# Editing a minibinder against an SCP2 domain-containing protein

This site on an SCP2 domain-containing protein from Acidimicrobiaceae poses a mixed chemical problem. Nonpolar side chains on its helices lie beside acidic residues and accessible loop and strand backbone, so a binder must cover a greasy surface while accommodating polar groups that would otherwise bond with water.

Target sequence: MGAWLSSAWVADTKELGAAMPRQEGANGVVQYYVLADVERPYYWVIEDGQLADAGLGEHPNPDVSITVDVEIARAMQRGELDPTTAFLEGRLEVEGNLDLLVALLPITASPAYRTLEQELARRTDFDRLGD

Starting binder, 93 residues: MSRRRRRLSRREIRALARRERRETGVSIDRERLERAAAALDDGDLAALEANRDRQLDRIERDLGSDDPRRRRDGVAFLIFLAYMLAEYEARQQ

The two are predicted to dock like this:
């Protein structure tokens, strides 16, 4: 099990995200900031709904940024809080191109995404943060 | 208007979204909105409706920003909200 928000976690995320079904037109960079003991940034590069790349830190050209408290982020990553629900309830601080997030909603609301989330959670130690 | 803290009806939200779209030119791809709505079940839309005032408070902050990019983001959120609340209303018929 890799620590959450670590290089190992990013590698697992990339492996699982590459296997998502394609969705033409869902392209862009999502930047995340998890507000833990320190701010912990990571990003996803999405091409046609699949994860083409991911990394720790800040991407130079994000299309949209999501800032979220660590406890909410942990609940989402553990599958205890549906990310679609969290977004619709206004619990995520979102800045930037909403058009990308709208394009991603069918993906994040899908059973395939839920399966990915469950497998990633199984591989992750949420009590340890970062490298 | 957004600073008065009066709760807006769904009709007023739609009217506000139409006005802001007209004045700013901001839009969201209609096909993307349609696909997003199709992916959201009745529970999802009910959650959005139950929390619409929180979403409006965020939109209000963005619309009042000195940063033109954040103002445009606020308009996009408003368009999304108006669209999904109309979808919710339609499904209750």

All structures and binding outcomes here are computed predictions, not experimental measurements. Each candidate makes one edit to the parent sequence, the best design so far, and is compared with it. An edit is carried forward only where stated.

## A76V

Binder A76, in helix 4, rests against target L98. The A76V substitution is predicted to reduce affinity for the target sharply. Valine only grazes target D99, and binder A36 loses target L105, although new contacts form elsewhere. The branched side chain is probably too bulky to sit where alanine does.

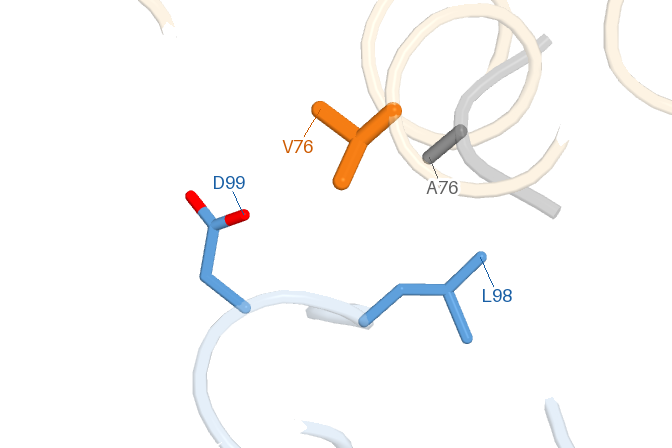
A76V beside target L98 and D99, with the old side chain in gray, the new one in orange and target residues in blue. These views use one predicted model apiece and draw its polar contacts as dashes; the text counts only contacts that most of the models share.

## A76L

Leucine replaces the same binder alanine next to target L98. Introducing A76L into the binder greatly lowers its predicted affinity. No reliable bound arrangement emerges, so new contacts cannot be assigned. Together with valine, this suggests that the position has little spare room.

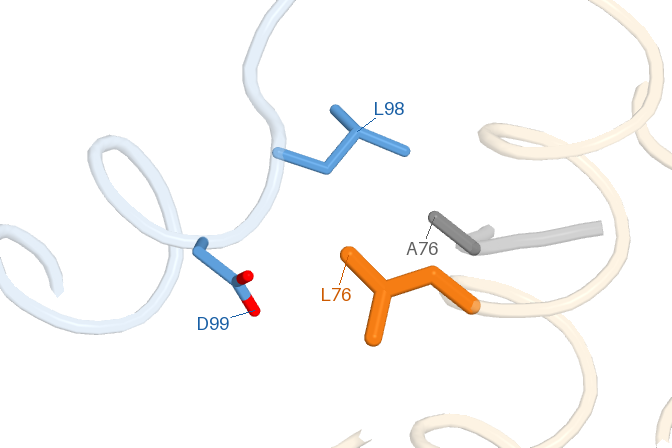
A76L with target L98 and D99.

## A39N

Binder A39, in helix 2, touches target P106. The modelled A39N variant seems to bind far less strongly than the parent sequence. Asparagine still meets that proline, but binder R32 and A36 lose target A103 and L105, respectively. A larger, polar group against the nonpolar ring may unseat helix 2.

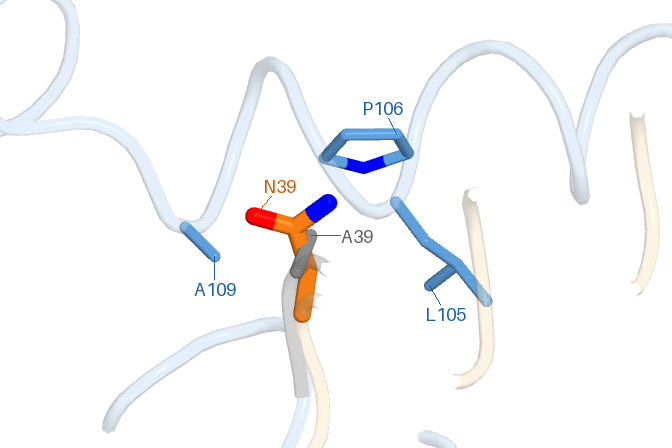
A39N with target L105, P106 and A109.

## Q55S

Binder Q55, in helix 3, hydrogen-bonds to the backbone of target F87 and L88. Predicted binding under Q55S is impaired. Serine loses these bonds and only brushes target L88. Although polar, it is probably too short to reach the backbone.

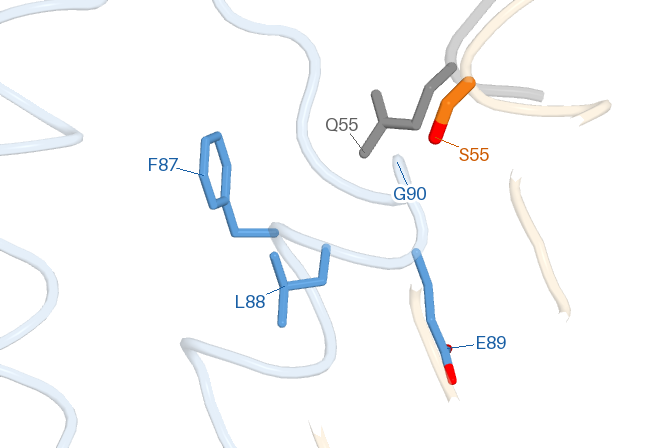
Q55S with target F87, L88, E89 and G90.

## A36S

Binder A36, in helix 2, sits against target L105. The A36S substitution markedly reduces computed affinity. Serine keeps that contact and adds a hydrogen bond to the backbone of target V102, while binder R70 loses its salt bridges to target E93 and E95. The new bond may not repay the cost of burying a hydroxyl among nonpolar groups.

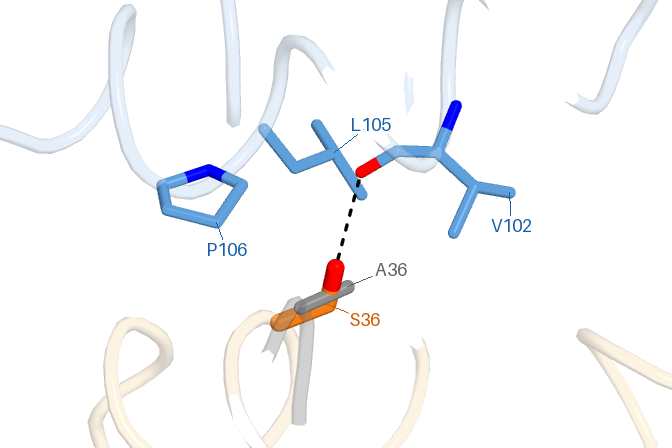
A36S with target V102, L105 and P106.

## R70D

Binder R70, in helix 4, forms salt bridges with target E93 and E95. Introducing R70D leaves predicted affinity about the same. Aspartate gives up both bridges and puts a negative charge near target E95. These charges may matter little because water screens them.

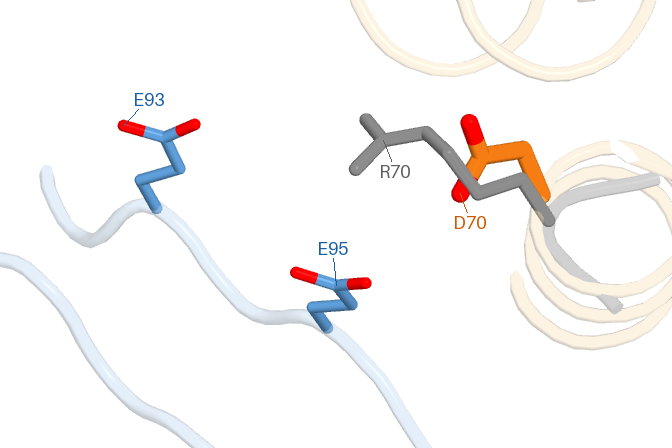
R70D with target E93 and E95.

## L40F

Binder L40, in a loop, contacts target L88. The L40F variant is expected to bind less strongly than the parent sequence. Phenylalanine reaches target T84 and L105 as well as L88, so the contacts do not explain the decline.

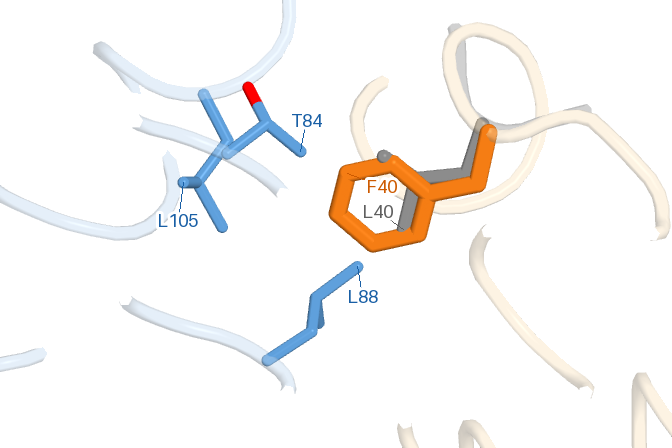
L40F with target T84, L88 and L105.

## F77K

Binder F77, in helix 4, lies against target F87, V94 and L98. Predicted binding under F77K is improved, and this candidate becomes the parent sequence. Lysine leaves target F87 but retains V94 and L98 and hydrogen-bonds to the V94 backbone. Its methylene chain probably preserves enough nonpolar contact while its amine satisfies the target strand.

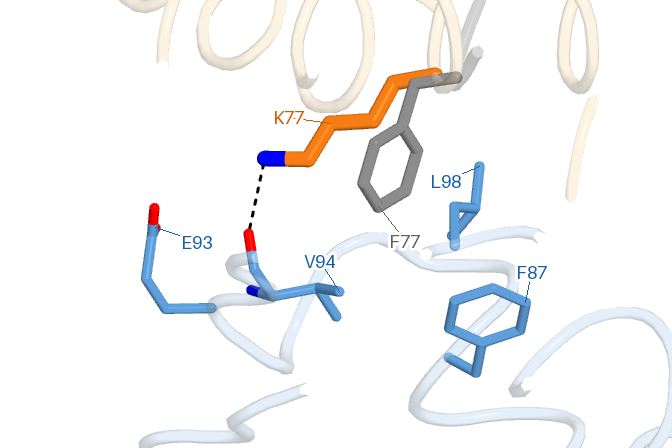
F77K with target F87, E93, V94 and L98.

## R58P

In the new parent sequence, binder R58 in helix 3 bonds to the backbone of target G90 and pairs with target E93. The R58P substitution is roughly neutral with respect to predicted affinity. Proline retains only a glancing contact with that glutamate. Since proline also tends to disturb helices, the contacts leave this tolerance unexplained.

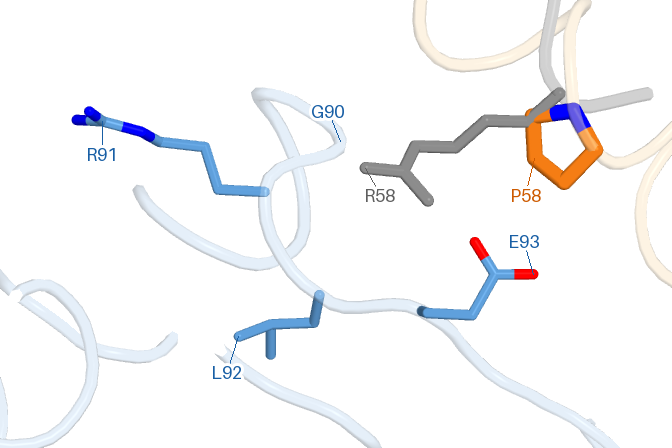
R58P with target G90, R91, L92 and E93.

## N51Y

Binder N51, in helix 3, touches target E89. Introducing N51Y greatly lowers the binder's modelled affinity. Tyrosine finds no stable partner and the binder shifts: its I28 leaves target V102, its L40 leaves target L88, and its Q55 loses the bond to target F87. The large ring may not fit the original arrangement.

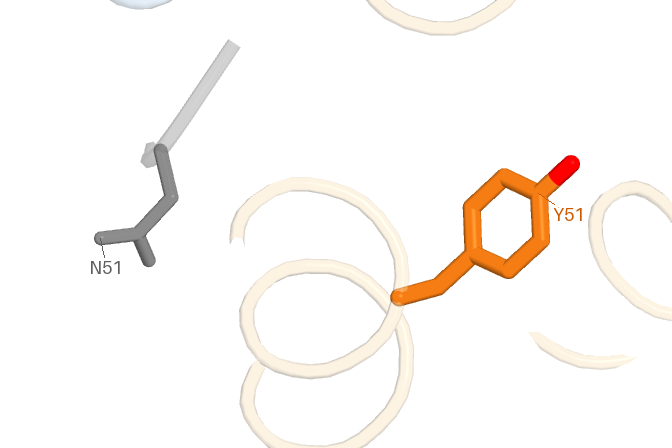
N51Y, with the old binder superimposed on the new pose and no target residue near enough to draw.

## R32E

Binder R32, in helix 2, bonds to the backbone of target G25 and D99, forms a salt bridge with D99 and touches target A103. The modelled R32E variant seems to bind far less strongly than the parent sequence. Glutamate loses these interactions and sits near the like charge of target D99, while binder I28 loses target V102. Repulsion is a likely cause.

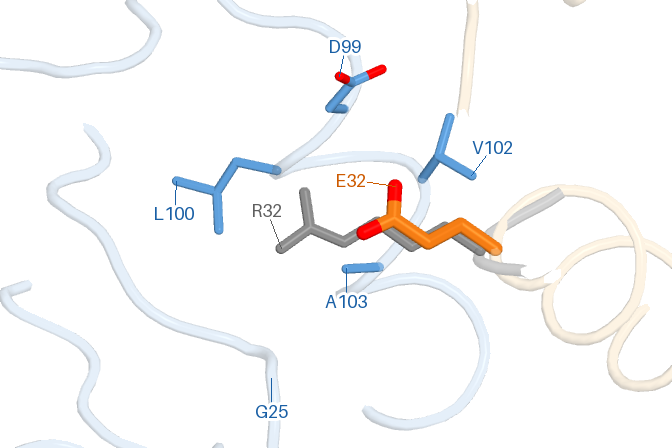
R32E with target G25, D99, L100, V102 and A103.

## R54Y

Binder R54, in helix 3, bonds to the backbone of target E89, touches target G90 and lies near the positive target R91. Computed binding under R54Y is severely impaired. Tyrosine keeps only the glycine contact. Losing the backbone bond probably outweighs any relief from charge repulsion.

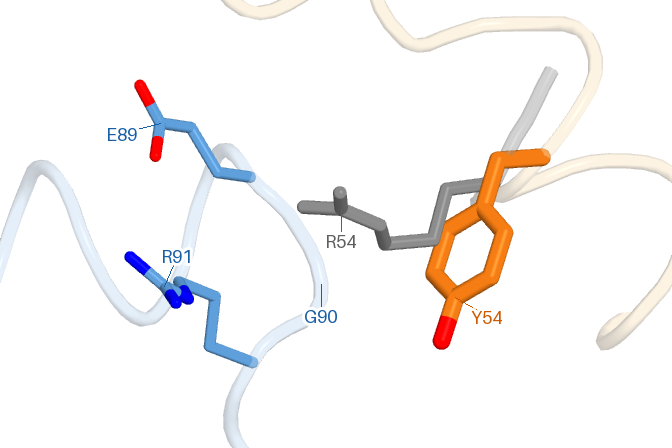
R54Y with target E89, G90 and R91.

## A36I

Isoleucine replaces binder A36, whose methyl group meets target L105. The A36I substitution strongly reduces predicted affinity. The candidate cannot be placed reliably on the target. As both a small polar and a larger nonpolar replacement fare poorly, the position probably needs to be both small and nonpolar.

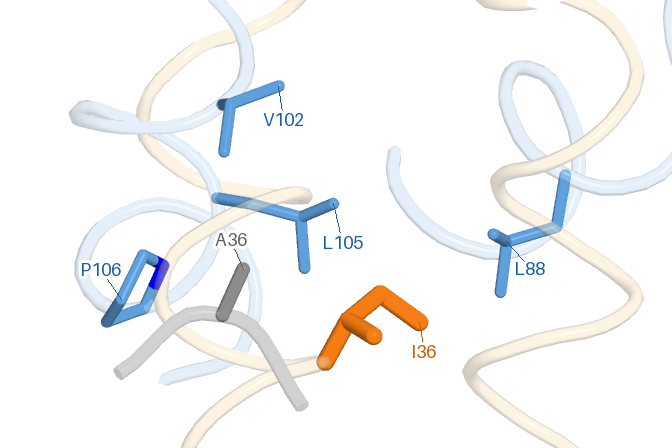
A36I, superimposed on the earlier design's pose, with target L88, V102, L105 and P106.

## D29K

Binder D29, in a loop, makes marginal contact with target D99. Introducing D29K lowers the binder's expected affinity. Despite its complementary charge, lysine forms no lasting contact with the target. The contacts offer no clear reason for the loss.

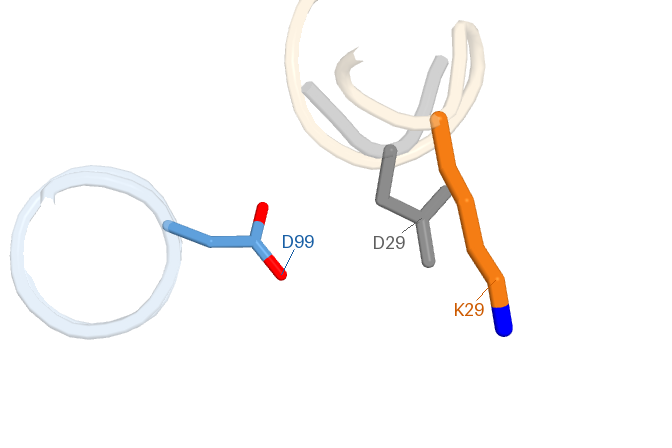
D29K with target D99.

## K77L

Binder K77 touches target V94 and L98 and bonds to the V94 backbone. The K77L variant is predicted to bind less strongly than the parent sequence. Leucine keeps only target L98. Both leucine and phenylalanine trail lysine, which suggests that a hydrogen-bond donor is worth more here than added hydrophobicity.

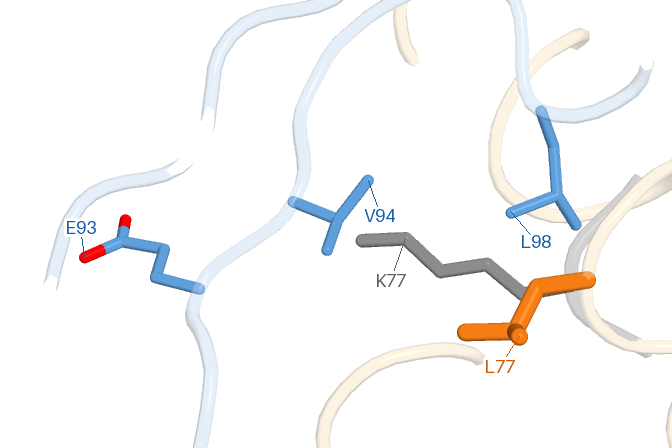
K77L with target E93, V94 and L98.

## R32N

Asparagine replaces binder R32, which engages target G25, D99 and A103. Predicted binding under R32N is improved, and the edit joins F77K in the parent sequence. Asparagine gives up the salt bridge and target G25, but hydrogen-bonds to target D99 and keeps A103. The backbone of binder D29 also gains a bond to target D99. A short, neutral amide may let this loop settle closer without the repulsion that glutamate brings.

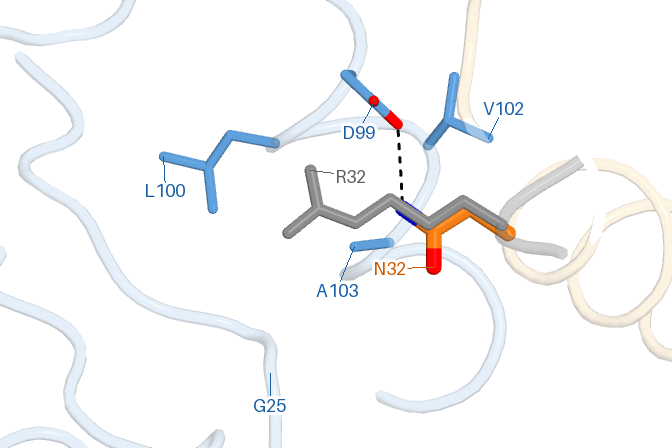
R32N with target G25, D99, L100, V102 and A103.

## Q55L

Binder Q55 bonds to the backbone of target F87 and L88 and now also touches target G90. The Q55L substitution reduces modelled affinity. Leucine contacts target L88, but the binder shifts, and its L40, D44 and L48 all leave that residue. New polar contacts to target E89 apparently cannot replace the anchoring by glutamine's amide.

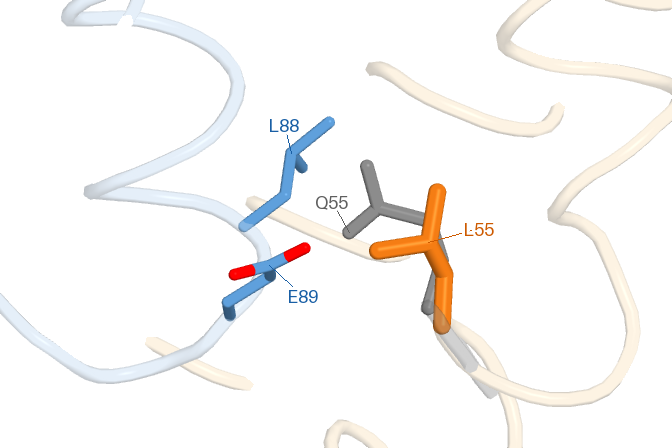
Q55L with target L88 and E89, the old binder superimposed on the new pose.

## Q55I

Isoleucine replaces the same binder glutamine beside target F87, L88 and G90. Introducing Q55I greatly lowers predicted affinity. Isoleucine touches target L88, and the binder again shifts, its L40 and D44 leaving that residue and its N51 leaving target E89. Like serine and leucine, isoleucine lacks the backbone bonds, and branching near the helix backbone may add a further penalty.

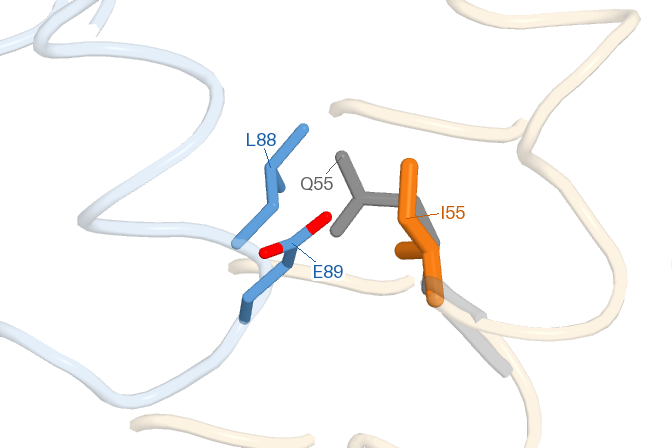
Q55I with target L88 and E89, the old binder superimposed on the new pose.

## R32N/F77K and the preferences of the site

The best design overall carries R32N/F77K. It is predicted to bind far better than the starting design, and its interface is modelled with confidence.

Final sequence: MSRRRRRLSRREIRALARRERRETGVSIDRENLERAAAALDDGDLAALEANRDRQLDRIERDLGSDDPRRRRDGVAKLIFLAYMLAEYEARQQ

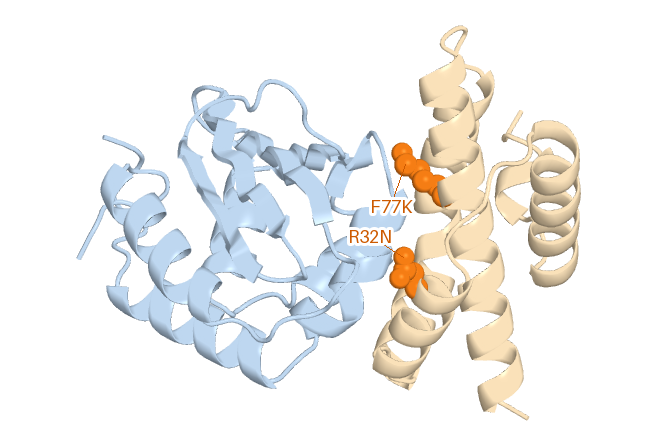
The final complex, with the target in pale blue, the binder in pale orange and the side chains changed by R32N/F77K as orange spheres.

The predictions favor a closely fitted nonpolar center. Alanine is preferred at binder positions 36, 39 and 76, facing target L105, P106 and L98, and leucine outperforms phenylalanine at position 40. Binder F80 spans target F87, L88, L98, V102 and L105, although no edit tests its contribution.

Around that center, the predictions favor hydrogen-bond donors of suitable reach: binder Q55, R54 and K77 for the target backbone, and the compact binder N32 for target D99. The salt bridges of binder R58 and R70 each appear dispensable. The predictions argue against bulk or polarity at the alanines, tyrosine at binder positions 51 and 54, lysine at 29, negative charge at 32, a short side chain at 55, and purely nonpolar side chains at 55 or 77.